# Substitutions in a minibinder against a Streptomyces ArsR-type protein

The target was an HTH ArsR-type domain-containing protein from Streptomyces.

Target sequence: MVTLRLTVGDLSRIRVIGTLGAEFESRLAELRYAAPLEDEFSEWRRQVERRLHRVSTAAAPAPPPAPRAPAGPSPDGGHFRATAVEPFWGRIRGHLETQRELLGRTALADGVESALSRLHPAIDWDAPYLRVDNGQDAREIRLTGDGIALTPSLFACRPLVLEPDSSRRGLTTLVYNVPLDSESAACLWQGEEDGAAALRALLGHTRASVLESVRVPGSTGDISRRLHISKPSAGQHVSVLRRSGLVATERRSNLAVHRLTHLGEAVLGRPAVRAGPSTALR

Starting binder: GEDKQKIAVRILKLLFRILIYLIEENGIDPELLDEVKKIKRDFERDPDGDIKKYFEEFFKVFKKVKKSLDPEFKDFLDFLENFVEEMKAFI

The predicted pose of the binder on its target:
């Protein structure tokens, strides 16, 4: 168990940041790939196995080495990343961004200490202590007022504490693995090329992407950022989708929030992503 | 070409999913639901078949469903109808 002792200054400087990237996730994915569990990653493992087998069938394949601890060398790490992570990376990054946004909304709505309490089942907030039950020997890390970064991971099997070493004056970083239910896993791992192509033909490329983005409720600005399109373009597409009954707009305080209707879910062939329930974040 | 056939098959799969959803959610005639499901099954069992035939069969049942739905779906159903007419002409 790793225990982080936060000062008041650290609490006021908590950052919810984006993913550490495909290279970081790939190192964790090697460990997840080796896990003999029937879980939400089972389809991913089958696809990766087929792809690794396909690439290596030109010669008698050597058995893959057992996964090593994260600090060990990974001579085939670039090949594994290209095979196991990069084909899914767009969807993985989208899922992680969605989970980060949900956590940020919890912090805004219910306060930052509530977000810490709901972060992960293996993470316990008992002020001023943030306890991370990650299977490591007991140790305490005393923060010094510079803050802490919270970053989502898909492939981490348990929360990780990263102390600064690679950047000047970096923050202690808590990696929390995000939940993955069966429906989300199906979206991440299955080739939905058939449904995606049909939806693009029906709605057009950009508008289909907007419809998919609204699976996570968001403002026109959120959609613009998620898709890297102009705010006027996002607004125009949302207006068409709203008029067609696929998207509904709800005002919350001073912000217009767009969400899928039930018809929008049926057209997309995927359900809306619900706000992070306590089991999902906790 | 083959790309046209492939995309047309994918579009028709999507259209059947939408139509079945509309029937089930609005409590429309169970016999019509069975009719739609039968056509969908025949289409899925005939992947190299005449896709234009299946679009025509879809359109016939779509018109029946459209007549049974409340006006709140009008804009969406008009959009789908126009799209299906364009697809029939294109293929």
């Amino acid at each position: 168990m790793v225990t982080l002792r936060l000062t008041v200054g650290d609490l006021s400087r908590i950052r919810v940041i984006g993913t550490l990237g495909a290279e970081f996730e790939s190192r964790l994915a090697e460990l997840r790939y080796a896990a003999p569990l029937e879980d939400e990653f089972s389809e991913w493992r089958r696809q990766v196995e087929r792809r690794l087998h396909r690439v290596s069938t030109a010669a008698a394949p050597a058995p893959p080495p057992a996964p090593r601890a994260p600090a060990g060398p990974s001579p085939d790490g670039g090949h594994f990343r290209a095979t196991a992570v990069e084909p899914f990376w767009g969807r993985i990054r989208g899922h992680l961004e969605t989970q980060r946004e949900l956590l940020g909304r919890t912090a805004l709505a219910d306060g930052v200490e509530s977000a810490l309490s709901r972060l992960h089942p293996a993470i316990d907030w008992d002020a001023p202590y943030l306890r991370v039950d990650n299977g490591q020997d007991a140790r305490e890390i005393r923060l010094t007022g510079d803050g802490i970064a919270l970053t989502p991971s898909l492939f981490a099997c348990r929360p990780l504490v990263l102390e600064p070493d690679s950047s000047r004056r970096g923050l202690t970083t808590l990696v929390y693995n995000v939940p993955l239910d069966s429906e989300s896993a199906a979206c991440l791992w299955q080739g939905e090329e058939d449904g995606a192509a049909a939806l693009r033909a029906l709605l057009g490329h950009t508008r289909a992407s907007v419809l998919e983005s609204v699976r996570v409720p968001g403002s026109t600005g959120d959609i613009s950022r998620r898709l890297h399109i102009s705010k006027p373009s996002a607004g125009q597409h949302v207006s068409v989708l709203r008029r067609s009954g696929l998207v509904a707009t709800e005002r919350r305080s001073n912000l217009a929030v767009h969400r899928l209707t039930h018809l929008g879910e049926a057209v997309l062939g995927r359900p809306a992503v619900r706000a992070g329930p306590s089991t999902a974040l906790r | 070409g083959e790309d046209k056939q492939k995309i047309a098959v994918r579009i028709l799969k999507l259209l059947f999913r939408i139509l079945i959803y509309l029937i089930e959610e609005n409590g429309i005639d169970p016999e019509l639901l069975d009719e739609v499901k039968k056509i969908k099954r025949d289409f899925e069992r005939d992947p190299d078949g005449d896709i234009k035939k299946y679009f025509e069969e879809f359109f016939k049942v779509f018109k029946k469903v459209k007549k049974s739905l409340d006006p709140e779906f009008k804009d969406f159903l008009d959009f789908l109808e126009n799209f299906v007419e364009e697809m029939k002409a294109f293929i």

All structures and effects on binding here are predictions, presumably reasonable but not measured.

1. The first variant changed binder Arg10 to Lys and Leu14 to Ser, both in helix 1. Arg10 had formed a salt bridge with target Asp194, and Leu14 had rested on target Ala198 and Leu202. The modelled interaction became much weaker, with no reliable placement of the binder. Lysine kept the charge, so a small polar serine on a hydrophobic patch seemed the likelier cause.

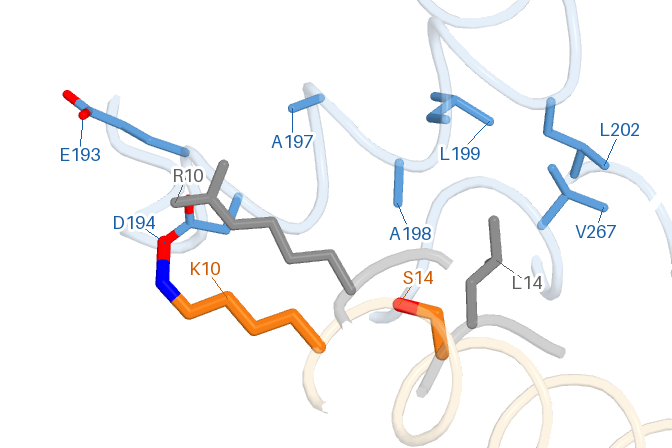
Arg10 to Lys and Leu14 to Ser near target Asp194, Ala198 and Leu202, with old side chains gray, new ones orange and target residues blue. Dashes in these pictures mark polar contacts in a single prediction; the text goes by what most predictions agree on, which may be fewer bonds.

2. Binder Arg17, which hydrogen-bonded to the target backbone at Ala266 and Val267, went to Met, and Phe76 went to Ile. From helix 4, Phe76 had covered target Leu246, Leu263 and Val267. The pair was predicted to be very harmful, leaving the complex ill-defined. Methionine cannot donate those hydrogen bonds and isoleucine covers less surface, so either could have been responsible.

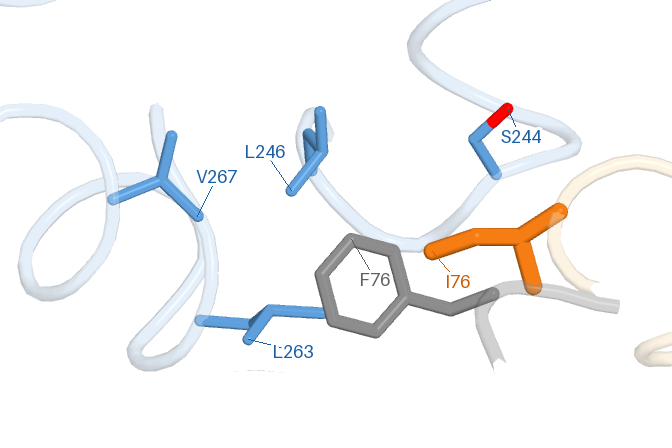
Phe76 to Ile beside target Ser244, Leu246, Leu263 and Val267.

3. Arg10 to Val and Arg17 to Glu replaced the binder's partners for target Asp194 and the Ala266–Val267 backbone. The modelled interaction weakened sharply, and no trustworthy arrangement emerged. Backbone carbonyls at a helix end favor a positive hydrogen-bond donor, which made Glu17 a plausible culprit.

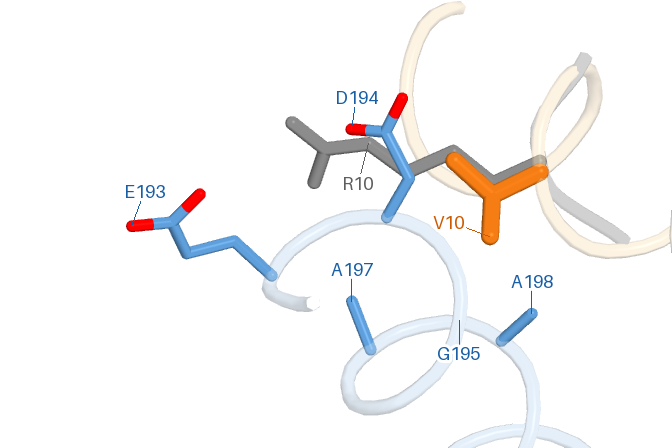
Arg10 to Val, overlaid on the earlier pose, near target Asp194 and Ala198.

4. Next came binder Arg17 to Ala and Ile18 to Ala, at the backbone-binding arginine and a neighbor that lay against target Val267. The prediction was again of severe harm, with the binder's position uncertain. Two methyl groups presumably could not replace the hydrogen bonds and hydrophobic contact.

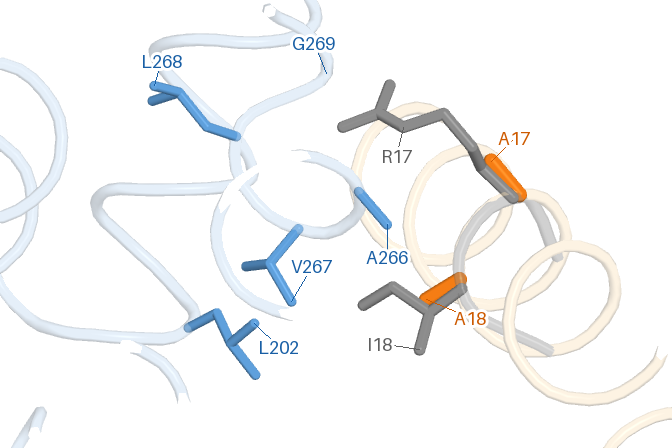
Arg17 to Ala and Ile18 to Ala, overlaid on the earlier pose, near target Ala266 and Val267.

5. Binder Asp75, in helix 4, only grazed target Arg243 and was changed to Glu. The modelled interaction got stronger, making this the best design so far. Glu75 lay against Arg243 and formed a salt bridge, probably because the extra methylene brought the carboxylate within reach.

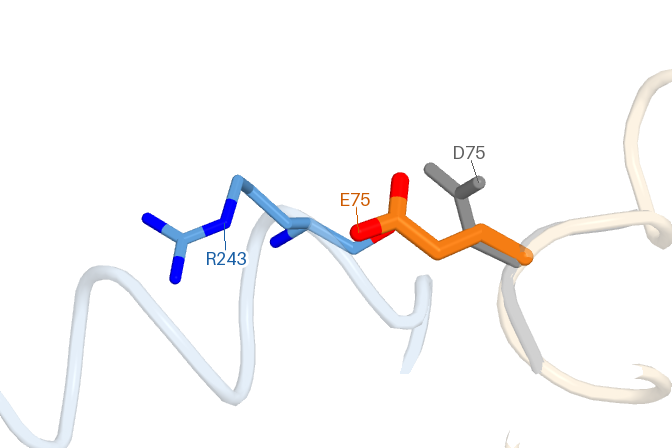
Asp75 to Glu beside target Arg243, with the old binder overlaid on the new pose.

6. With Glu75 retained, binder Tyr21 went to His and Glu44 to Gln. Tyr21 had sat against target His262, Leu263 and Ala266, while Glu44, in helix 2, had no lasting contact. Together they were predicted to be harmful. Yet His21 kept all three partners, Gln44 stayed clear, and binder Leu22 gained contact with Leu263, so the contacts did not explain the loss.

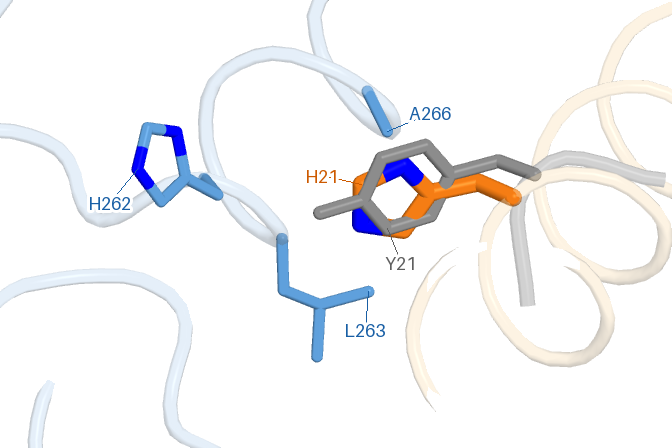
Tyr21 to His among target His262, Leu263 and Ala266.

7. Binder Lys13 to Asn was paired with Phe76 to Asn. Lys13 had no stable partner, whereas Phe76 now touched target Ser244, Leu246, Leu263 and Val267. A much weaker modelled interaction followed, without a dependable binding geometry. A small amide in that largely hydrophobic site was the more likely problem.

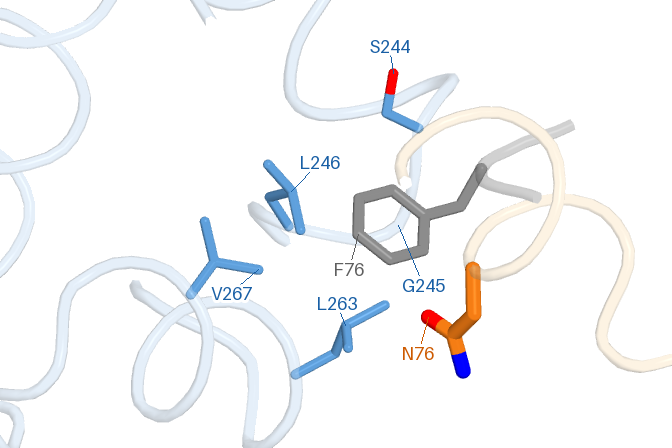
Phe76 to Asn, overlaid on the earlier pose, near target Leu246, Leu263 and Val267.

8. Binder Lys13, still without a partner, went to Arg, and Phe73, which leaned on target Leu263 from helix 4, went to Tyr. This was predicted to be helpful, and both substitutions joined Glu75 in the best design so far. Arg13 reached target Gln190 and Tyr73 kept the Leu263 contact. The added reach may have mattered, though neither change was tested alone.

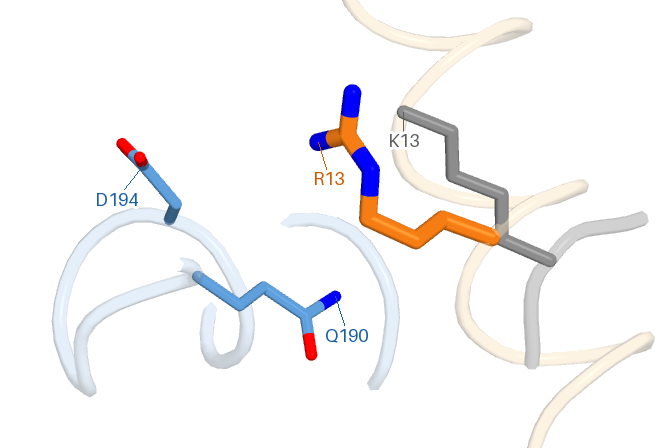
Lys13 to Arg near target Gln190 and Asp194.

9. Tyr21 to Arg and Glu44 to Arg altered the binder's ring against target His262, Leu263 and Ala266, along with a position that made no steady contact. The modelled interaction got far weaker. Arg21 held only Ala266, and Arg44 found no partner, suggesting that a flexible, charged chain was a poor replacement for the ring.

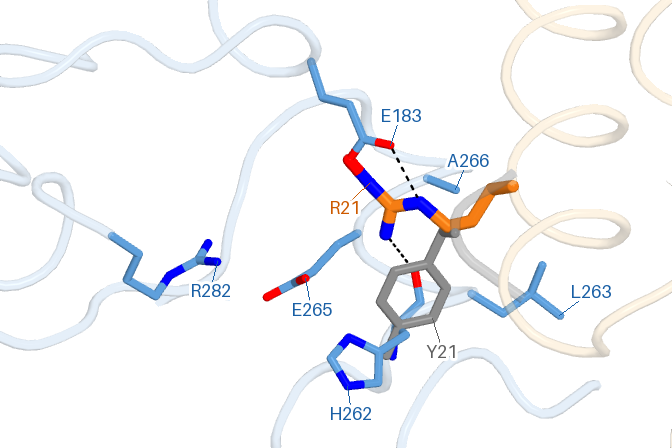
Tyr21 to Arg near target His262, Leu263 and Ala266.

10. Binder Leu22 went to Met and Tyr73 to Val. Both faced target Leu263, the leucine barely touching it and the tyrosine packed against it. The combination was predicted to be very harmful. Met22 made fuller contact, but Val73 scarcely reached Leu263, so losing the aromatic ring may have outweighed any gain.

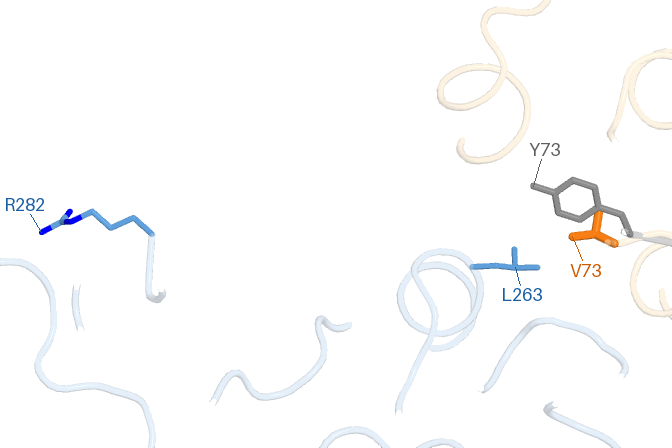
Tyr73 to Val near target Leu263 and Arg282.

11. Arg17 to Tyr was tried alone. Besides its backbone bonds to target Ala266 and Val267, this binder arginine now hydrogen-bonded to target Gln190, and lay near the like charge of target Arg91. The modelled interaction became far weaker, and the binder could not be placed with confidence. This isolated Arg17 as important, probably because one hydroxyl cannot replace the several donors of a guanidinium group.

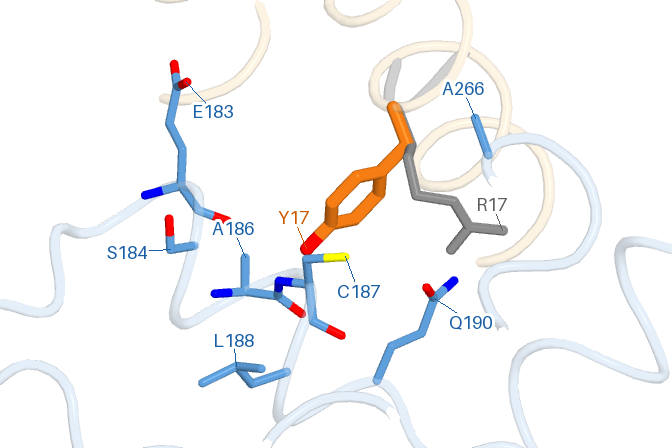
Arg17 to Tyr, overlaid on the earlier pose, near target Gln190 and Ala266.

12. Binder Glu44, which had no persistent target contact, went to Gln by itself. The substitution was predicted to be harmless but no improvement, and was not kept. Gln44 just brushed target Ala186, consistent with a peripheral position where charge mattered little.

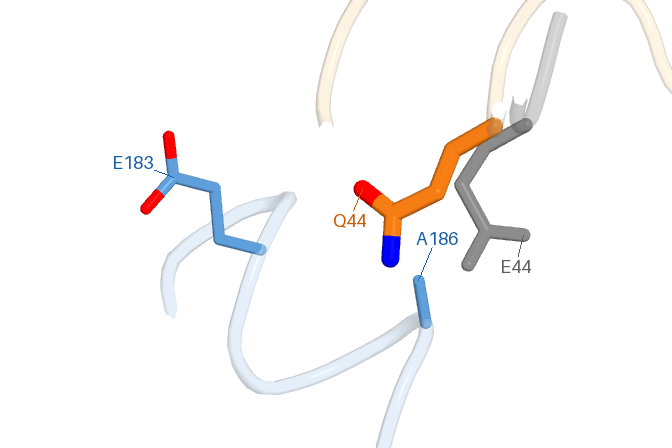
Glu44 to Gln near target Glu183 and Ala186.

13. Binder Phe76 to Tyr and Phe79 to Asp both lay in helix 4. Phe76 had occupied the site around target Leu246 and Leu263, and Phe79 had covered target Leu202 and Leu203. Predicted harm was large, and no convincing complex formed. Burying a carboxylate against two leucines was probably costly, although the added hydroxyl at 76 could also have contributed.

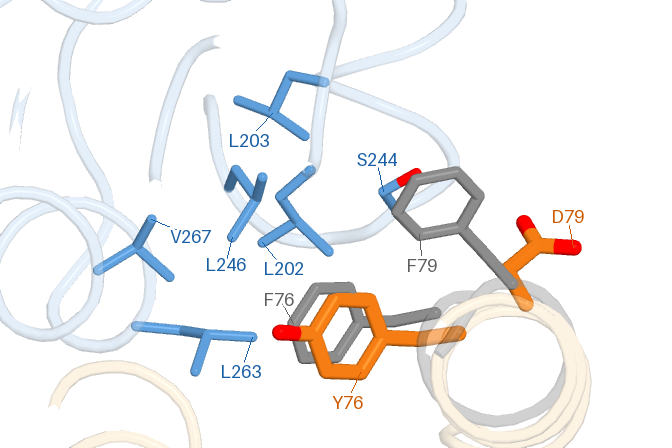
Phe76 to Tyr and Phe79 to Asp near target Leu202, Leu203, Leu246 and Leu263.

14. Binder Arg10, salt-bridged to target Asp194, became Glu, while Leu14, on target Ala198 and Leu202, became Ile. The modelled interaction was essentially unchanged, and neither substitution was carried forward. Glu10 touched Asp194 without a salt bridge, and Ile14 contacted Ala198 and Leu199. Binder Arg17 gained target Gly269, while Phe76 lost Val267. The salt bridge thus looked dispensable, and position 14 apparently accepted another bulky aliphatic residue.

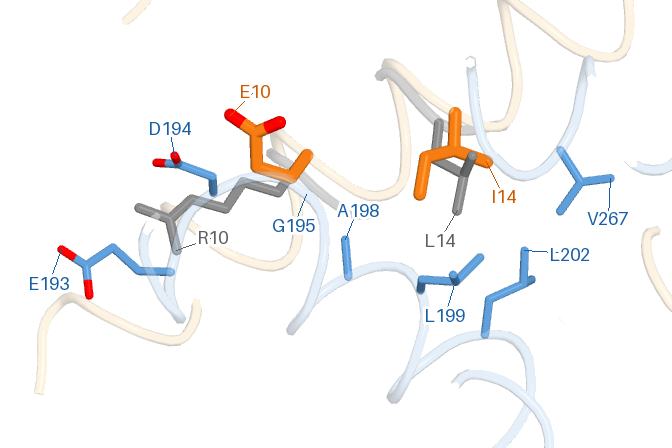
Leu14 to Ile and Arg10 to Glu near target Asp194, Ala198, Leu199 and Leu202.

15. Binder Arg10 to Ala was combined with Tyr21 to His, replacing the partner of target Asp194 and the ring on target His262, Leu263 and Ala266. The modelled interaction strengthened, and this became the best design so far. Ala10 only skimmed Asp194 and Ala198, His21 kept the tyrosine's partners, and target Val267 exchanged contact with binder Phe76 for Leu14. The contacts offered no clear explanation. Since His21 had also appeared in the weaker sixth variant, its effect may have depended on the other substitutions.

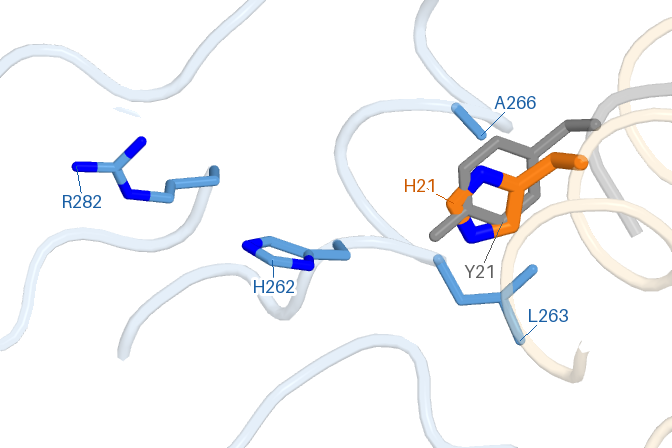
Tyr21 to His near target His262, Leu263, Ala266 and Arg282.

16. Binder Leu22, now packed against target Leu263, went to Gly, and Phe83, on target Ala201 and Leu202, went to Tyr. These were predicted to be strongly harmful. Tyr83 kept both partners, but Gly22 made no steady contact. Glycine removed hydrophobic surface and may have loosened helix 1, though a cost from the tyrosine hydroxyl could not be excluded.

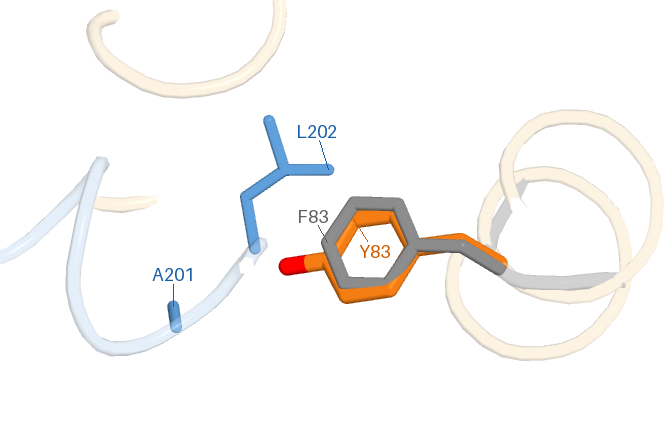
Phe83 to Tyr beside target Ala201 and Leu202, with the old binder overlaid on the new pose.

17. Binder Ile7 to Leu in helix 1 and Lys38 to Arg in helix 2 changed two residues without stable target contacts. The pair was predicted to be harmless, with no real gain, and was not retained. Leu7 reached target Ala197 while Arg38 stayed clear; one small contact at the edge apparently added little.

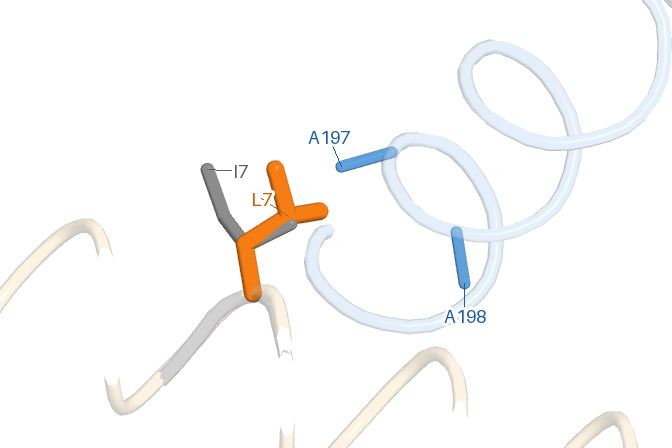
Ile7 to Leu near target Ala197 and Ala198, with the old binder overlaid on the new pose.

The best design overall was variant 15, carrying Arg10 to Ala, Lys13 to Arg, Tyr21 to His, Phe73 to Tyr and Asp75 to Glu. Its modelled interaction was much stronger than the starting design's, and its interface was confidently predicted.

Final binder: GEDKQKIAVAILRLLFRILIHLIEENGIDPELLDEVKKIKRDFERDPDGDIKKYFEEFFKVFKKVKKSLDPEYKEFLDFLENFVEEMKAFI

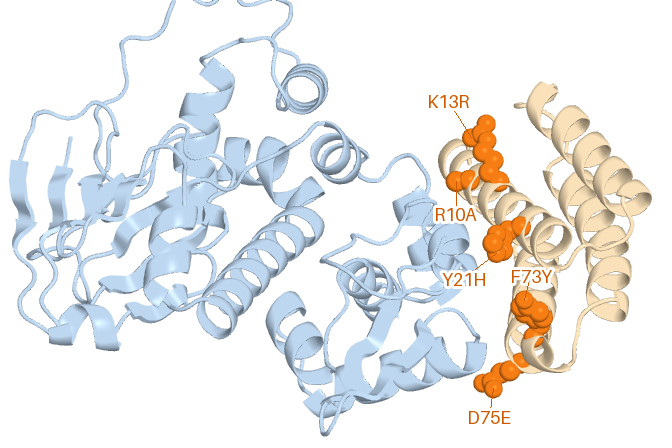
The final complex, with the target pale blue, the binder pale orange and side chains that differ from the start as orange spheres.

The predictions favored a hydrophobic face built from binder helices 1 and 4. Aliphatic Ile11 and Leu14, with aromatic Phe79 and Phe83, covered the target's Ala198–Leu203 stretch. Ile18, Leu22, Phe76 and rings at 21 and 73 covered the patch around target Leu246, Leu263 and Val267. Among polar contacts, the predictions favored Arg17 against the target's Ala266–Val267 backbone and a glutamate at 75 long enough to reach target Arg243. Binder position 10 needed no salt bridge, and 7, 38 and 44 tolerated conservative changes. The predictions argued against replacing Arg17 or Phe76, putting small or charged residues into the hydrophobic face, or giving up the rings at 21 and 73, although much of that evidence came from paired substitutions.